User: My target is polyhydroxyalkanoic acid synthase from Microvenator marinus, possibly just one domain of it. Where does my 75-residue minibinder sit on it?

Target: MMPETIEIRYANGLLRAKLRPSKRTTFKEGVLNMKHVIKHDLNIDLARKAMKKAFEMYVAKFEKYNPTANWTSENQVKIGFEAKGVKIQGDVDLRPNEIEVDMSVPFLLKPFQGKAIDVVDKEIKEWIGKAKNGELDDVEA

Starting binder: PSEKERARIELKRLEKLERKYDAAIEELERQMDEAEEAGDDEEYERLKKMNYAVAKKNLYPSIQEILALFIILRN

Expert: The site has a hydrophobic center, including the target's Phe62, Phe81, Leu109, Phe112 and Val119, bordered by charged residues such as Lys64, Lys84 and Glu123. The binder's second helix covers the center, while its first offers acidic side chains to those lysines. Every structure and binding effect here is computed, not measured. Each step mutates the template, meaning the best binder so far.

User: Up, down, or flat: binding after Glu18Asp and Phe70Lys?

Expert: Predicted binding is far down. In the template, Glu18 forms salt bridges with the target's Lys64 and Lys84, and Phe70 rests against its Tyr58, Phe62, Val119 and Glu123. The variant has no reliable pose, but a shorter acid may reach poorly, and lysine puts charge into a largely oily patch.

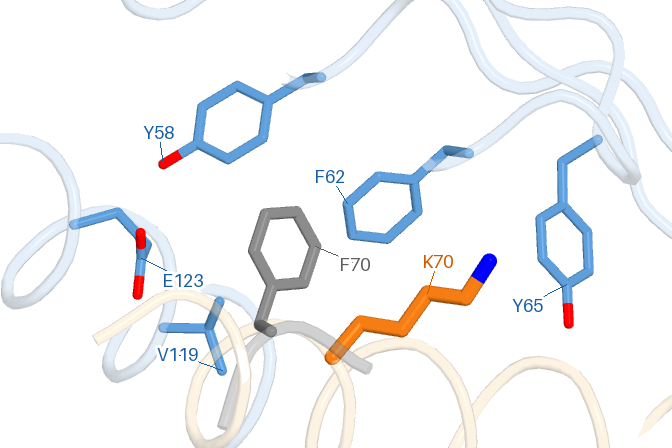
Phe70Lys overlaid on the template's pose, with the old side chain gray, the new one orange, and target residues including Tyr58, Phe62 and Val119 blue. Dashes in these pictures mark polar contacts in a single prediction; the text goes by what most predictions agree on, which may be fewer bonds.

User: Do Asp22Leu, Phe70Trp and Leu73Ile compromise recognition of the target?

Expert: Yes, predicted recognition is severely compromised, with no convincing placement. Leucine cannot keep Asp22's salt bridge to target Lys84. Tryptophan may crowd Phe70's niche, and isoleucine may fit differently where Leu73 meets target Lys61 and Phe62.

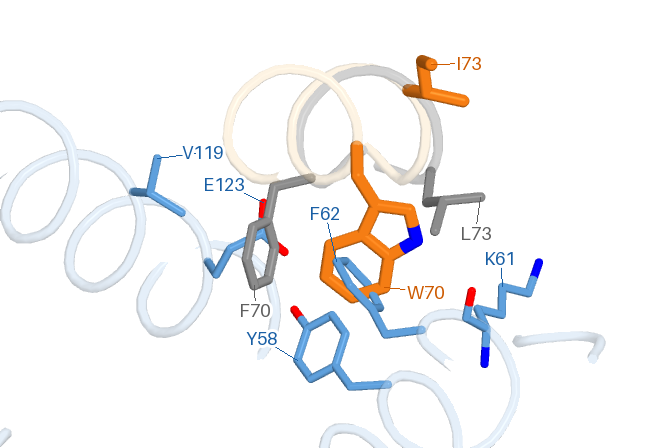
Phe70Trp and Leu73Ile overlaid on the template's pose, near target Tyr58, Lys61 and Phe62.

User: I only have budget for variants that improve binding. Does Ile25Pro with Tyr44Met and Leu59Val qualify?

Expert: It doesn't; predicted binding falls sharply, and the pose is uncertain. Ile25 and Tyr44 have no stable target contact, but proline could disrupt the first helix. Valine may also fall short of target Val86, Leu108 and Leu109, which Leu59 touches.

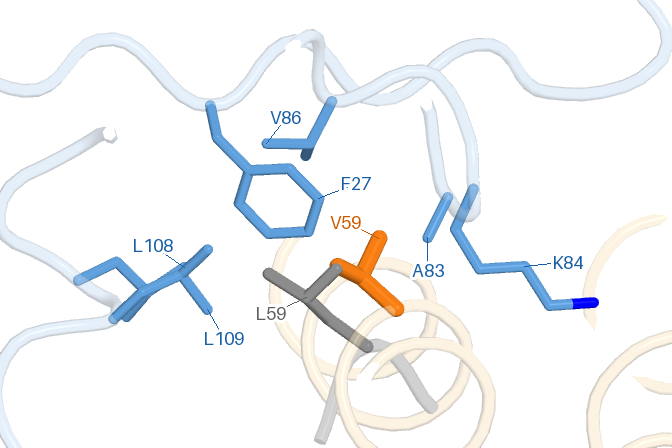
Leu59Val overlaid on the template's pose, near target Val86, Leu108 and Leu109.

User: Up, down, or flat after Glu29Trp, Tyr52Lys and Lys56Glu?

Expert: Far down, in the prediction. Glu29 lies against target Lys23, Tyr52 against target Thr25 and Phe27, and Lys56 against target Phe27 and Leu108. No dependable pose emerges, so disturbed packing along these loops is only an inference.

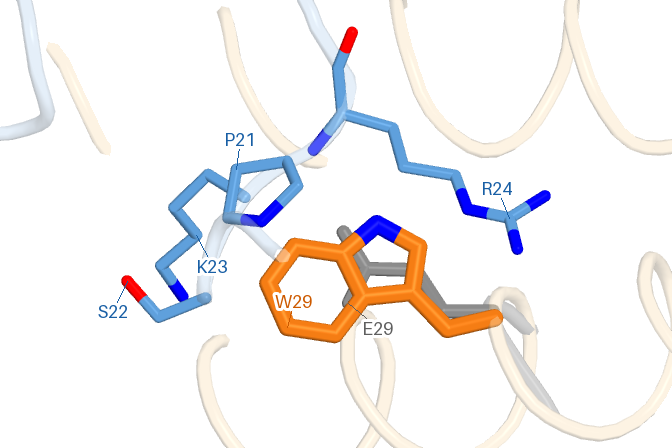
Glu29Trp overlaid on the template's pose, beside target Lys23 and Arg24.

User: Do Glu65Asn and Arg74Pro compromise recognition?

Expert: Yes, it is expected to suffer badly. Glu65 pairs with target Lys64 and hydrogen-bonds to target Tyr65, while Arg74, just past the second helix, pairs with target Glu123. The new pose is unreliable, but neither replacement can form a salt bridge, and proline may distort the helix end.

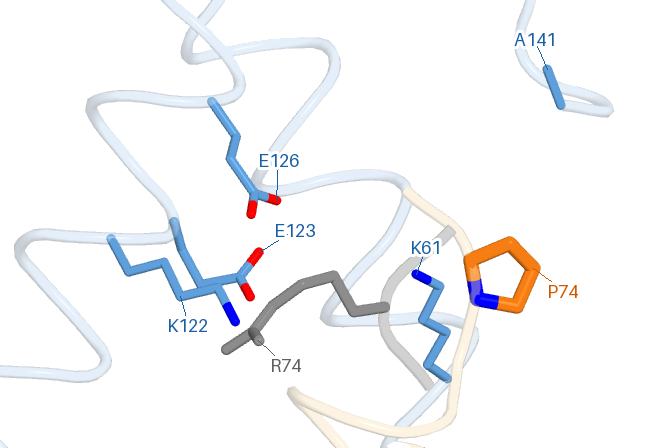
Arg74Pro with target Lys122, Glu123 and Glu126.

User: Does Glu18Lys with Lys56Ala and Glu65Asn qualify for my budget?

Expert: It doesn't; computed binding drops steeply, leaving no trustworthy pose. Lysine at position 18 would face the target lysines that glutamate attracts, suggesting repulsion. The shorter residues at 56 and 65 may also give up contacts.

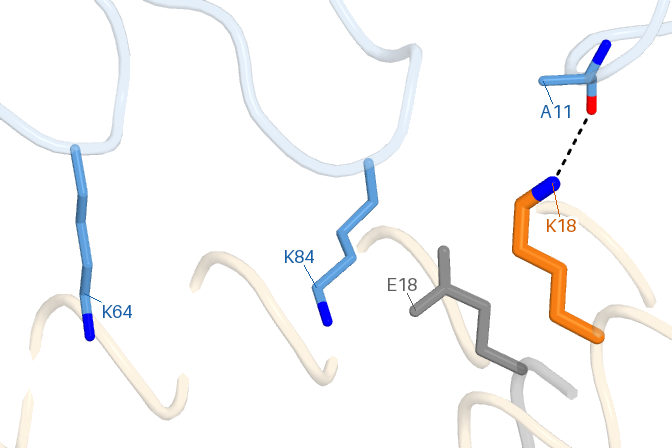
Glu18Lys with target Lys64 and Lys84.

User: Up, down, or flat after Glu18Thr, Leu59Phe and Leu73Phe?

Expert: Predicted binding is far down, and the binder cannot be placed with confidence. Threonine lacks the charge for Glu18's salt bridges, and phenylalanine may be too bulky where Leu59 meets target Val86 and Leu109. The effects cannot be separated.

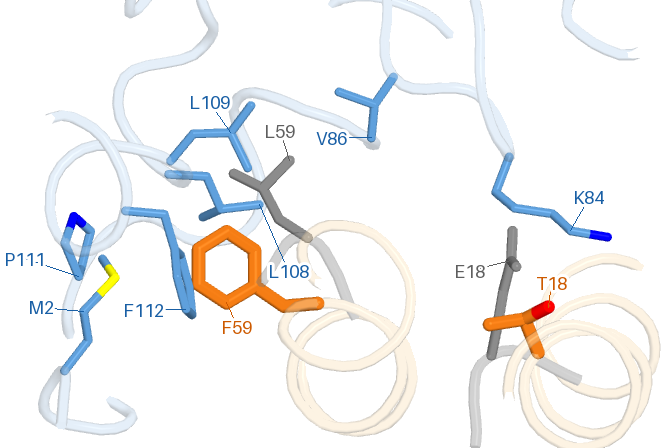
Leu59Phe and Glu18Thr with target Lys84, Val86, Leu108 and Leu109.

User: Do Leu67Phe and Leu73Tyr compromise recognition?

Expert: No, predicted recognition improves, and this variant replaces the starting binder as the template. Leu67 touches only target Lys115, whereas Phe67 also reaches the target's Phe112, Ala116 and Val119. Tyr73 keeps leucine's partners, target Lys61 and Phe62. A ring filling hydrophobic space at 67 is a plausible explanation, although the mutations arrive together.

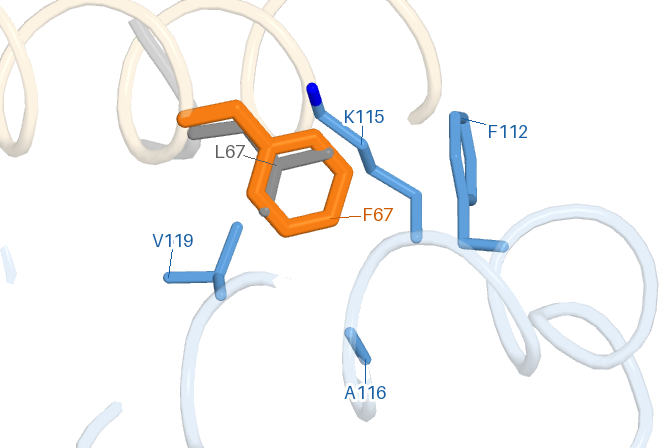
Leu67Phe with target Phe112, Lys115, Ala116 and Val119.

User: Does Lys56Arg with Ile63Leu and Tyr73Arg earn a place in my budget?

Expert: It doesn't; modelled binding goes down. Position 56 still touches target Phe27, and 63 still touches target Leu109 and Phe112. Arg73 gains a hydrogen bond to the backbone of target Lys61 but leaves target Phe62, as does the binder's Ile66. Poorer coverage of that ring may contribute.

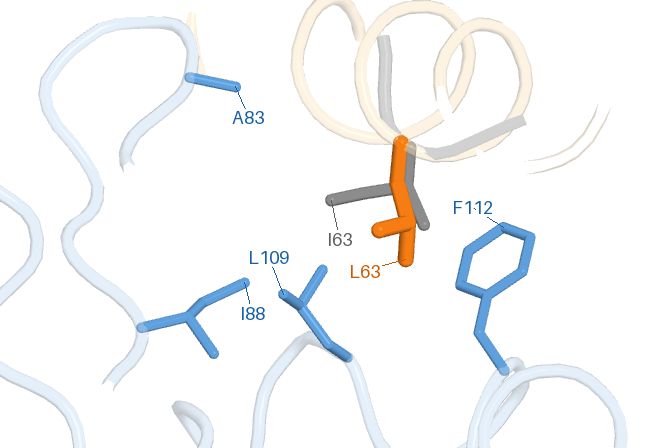
Ile63Leu with target Ala83, Ile88, Leu109 and Phe112.

User: Up, down, or flat after Ile9Ala and Ala53Asn?

Expert: Flat, by prediction, so the template stays. Neither position holds a steady target contact before or after. The binder's Glu36 loses its salt bridge to target Arg20, and its Lys56 leaves target Phe27, apparently at little cost.

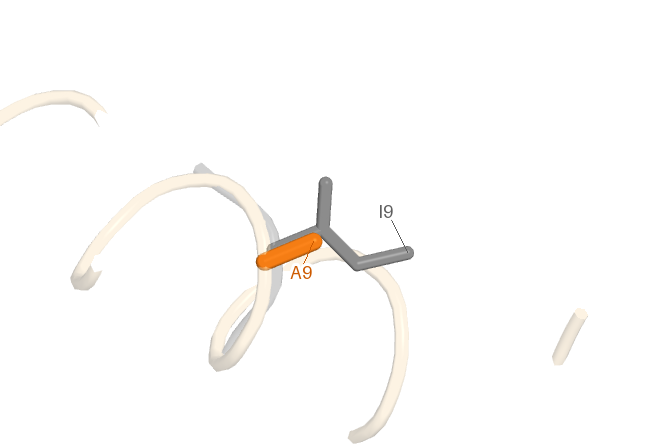
Ile9Ala, with no target residue near enough to draw.

User: Do Tyr44Trp, Glu65Tyr and Phe70Asn compromise recognition?

Expert: Yes, the predicted loss is large, with no credible pose. In this template Tyr44 leans on target Arg20, which tryptophan might disturb. Tyrosine removes Glu65's charge, and small, polar asparagine probably cannot replace Phe70 against the target's aromatic rings.

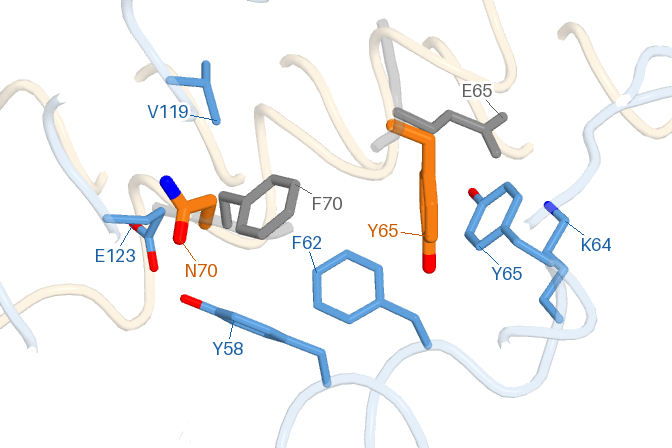
Phe70Asn and Glu65Tyr overlaid on the template's pose, near target Tyr58, Phe62, Lys64 and Tyr65.

User: I can only fund improvements. Does Lys56Ile with Ile66Leu and Phe70Glu qualify?

Expert: It doesn't; predicted binding goes down. Position 56 trades target Phe27 for Leu108. Leu66 keeps target Phe62, Tyr65 and Phe81, adding a backbone hydrogen bond to that tyrosine. Glu70 loses target Tyr58 and Phe62 and puts negative charge beside target Glu123, which seems the likeliest cost.

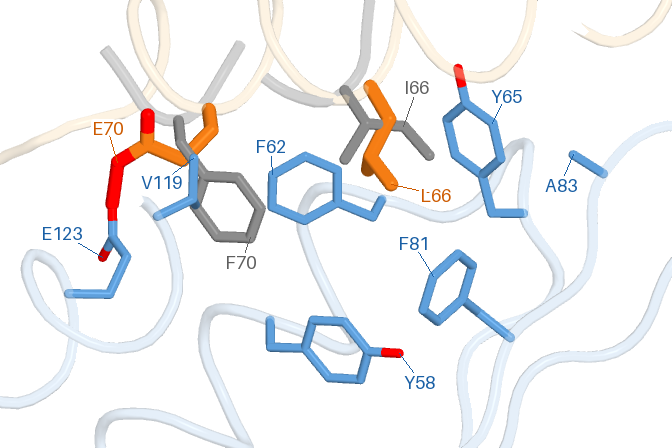
Phe70Glu and Ile66Leu with target Tyr58, Phe62, Phe81 and Glu123.

User: Up, down, or flat after Glu42Ala and Glu65Gln?

Expert: Computed binding is flat, so the template is unchanged. Position 42 has no lasting target contact either way. Gln65 replaces the salt bridge to target Lys64 with a hydrogen bond and loses the bond to target Tyr65, suggesting that charge here is dispensable.

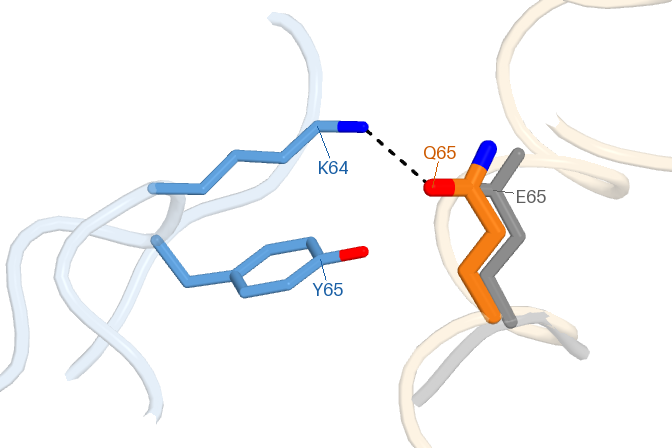
Glu65Gln with target Lys64 and Tyr65.

User: Do Asp41Glu and Glu65Ala compromise recognition?

Expert: No, predicted recognition is essentially unaffected, and the template stays. Either acid at 41 pairs with target Arg16. Ala65 gives up glutamate's polar bonds and only grazes target Tyr65. Losing those bonds therefore seems insufficient to explain the earlier large drops involving position 65.

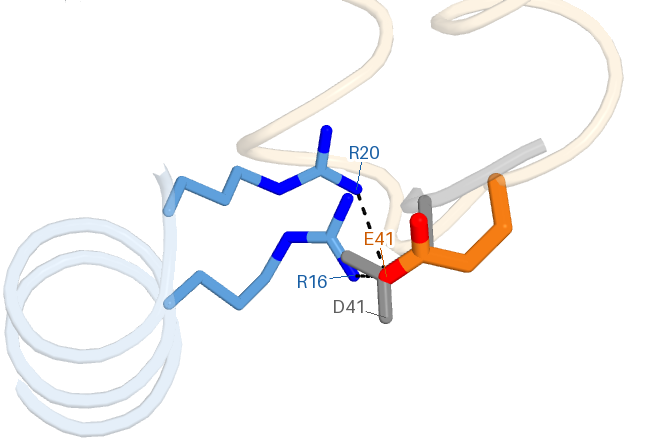
Asp41Glu with target Arg16 and Arg20.

User: Does Gln31Met with Tyr73Phe qualify for my budget?

Expert: It doesn't; expected binding is flat, and neither mutation is kept. Position 31 stays out of steady contact. Phe73 sits against target Lys61 and Phe62 as tyrosine does, so the hydroxyl appears to add little.

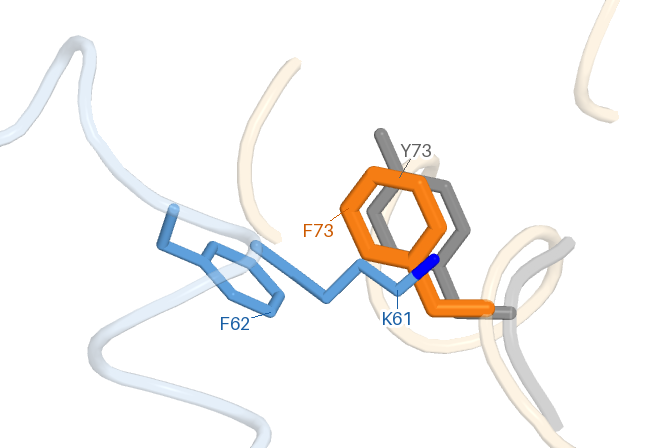
Tyr73Phe with target Lys61 and Phe62.

User: Up, down, or flat after Glu29Ile, Asp33Glu and Arg74His?

Expert: Down, in the prediction, and the pose shifts. Position 29 moves from target Lys23 to Arg16, and 33 loses its salt bridge to that lysine. His74 still touches target Lys122 and Glu126 but lacks arginine's bridge to target Glu123. New polar contacts elsewhere apparently do not compensate.

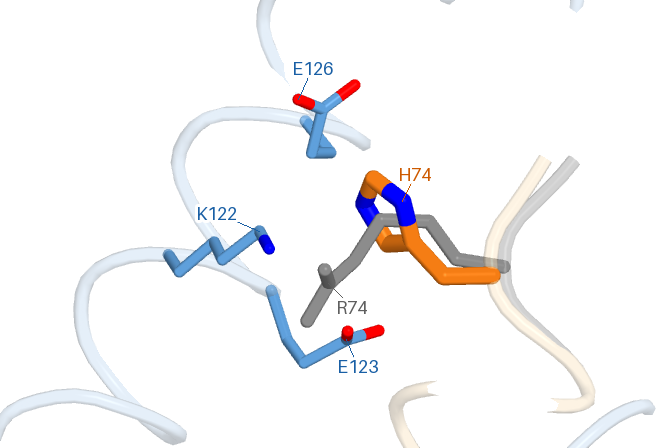
Arg74His with target Lys122, Glu123 and Glu126.

User: Do Glu18Arg and Ala55Gly compromise recognition?

Expert: Yes, modelled recognition is heavily compromised, and no clear pose remains. Arginine probably repels Glu18's partners, target Lys64 and Lys84. Glycine removes the methyl group resting on target Thr25 and may loosen the second helix.

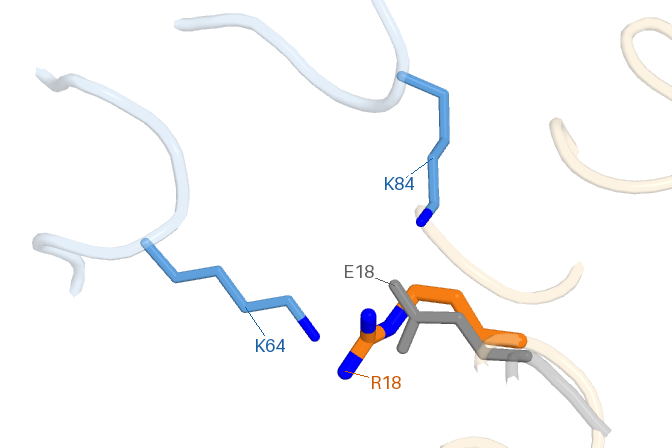
Glu18Arg overlaid on the template's pose, beside target Lys64 and Lys84.

User: Is Asp41Ser with Phe67Tyr worth my budget?

Expert: It isn't; predicted binding goes down. Ser41 loses the salt bridge to target Arg16. Tyr67 keeps the target's Lys115 and Val119 but leaves its Phe112 and Ala116, perhaps because a hydroxyl suits that hydrophobic spot poorly. Either mutation could be responsible.

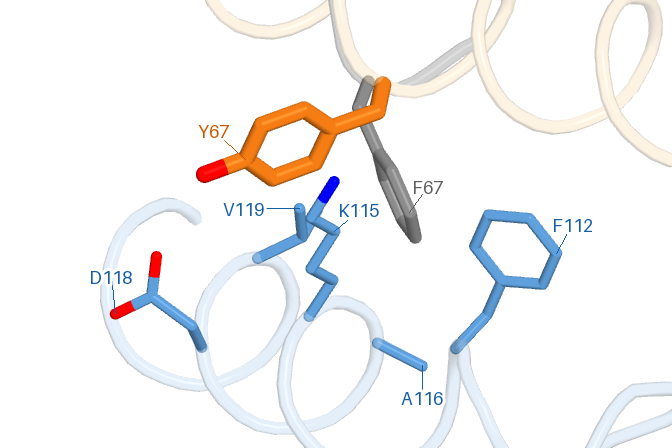
Phe67Tyr with target Phe112, Lys115, Ala116 and Val119.

User: Up, down, or flat after Glu42Ala, Met50Ile and Pro61Thr?

Expert: Predicted binding is up, and this becomes the template. None of these positions steadily touches the target before or after. The binder's Leu59 gains target Phe27 as its Lys56 leaves it, and its Tyr44 leaves target Arg20, but the contacts do not clearly explain the gain. Replacing proline may steady the second helix, though no variant isolates that mutation.

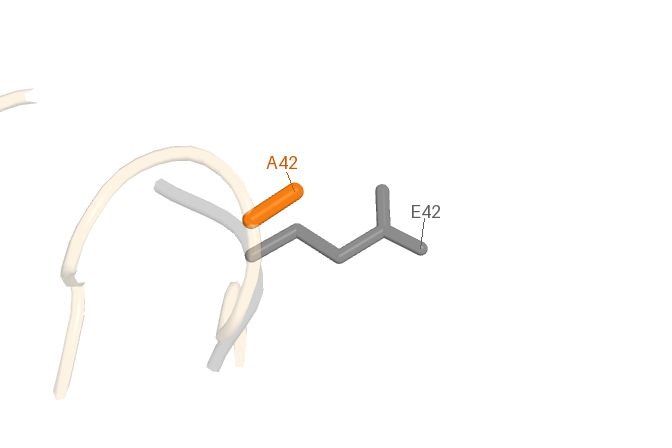
Glu42Ala, with the previous binder overlaid on the new pose and no target residue near enough to draw.

User: Which design is best overall?

Expert: The current template, which is predicted to bind far better than the start and has a confidently modelled interface. It carries Glu42Ala, Met50Ile, Pro61Thr, Leu67Phe and Leu73Tyr.

Its sequence: PSEKERARIELKRLEKLERKYDAAIEELERQMDEAEEAGDDAEYERLKKINYAVAKKNLYTSIQEIFALFIIYRN

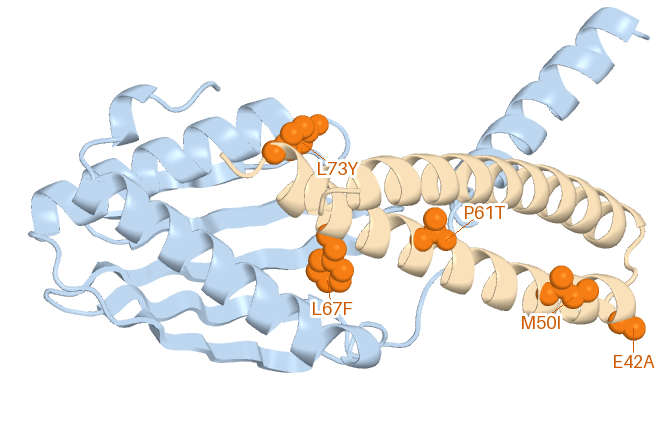
The whole final complex, with the target pale blue, the binder pale orange, and side chains that differ from the start as orange spheres.

User: What does this target want from a binder?

Expert: The predictions favor a hydrophobic face along the second helix. The binder's Leu59, Ile63 and Ile66 cover the patch around target Phe81, Leu109 and Phe112, while its Tyr52 meets target Phe27. Phenylalanine is favored at 67 and 70, and either tyrosine or phenylalanine serves at 73.

Around that face, they favor acids at binder positions 18 and 22, facing target Lys84, and arginine at 74, facing target Glu123. Binder position 65 tolerates glutamine or alanine, so a modelled salt bridge is not always important.

They disfavor variants with positive charge at 18 or 73, polar or larger residues at 70, tyrosine at 67, or new proline or glycine in the helices. Because every step combines mutations, each of these preferences remains an inference.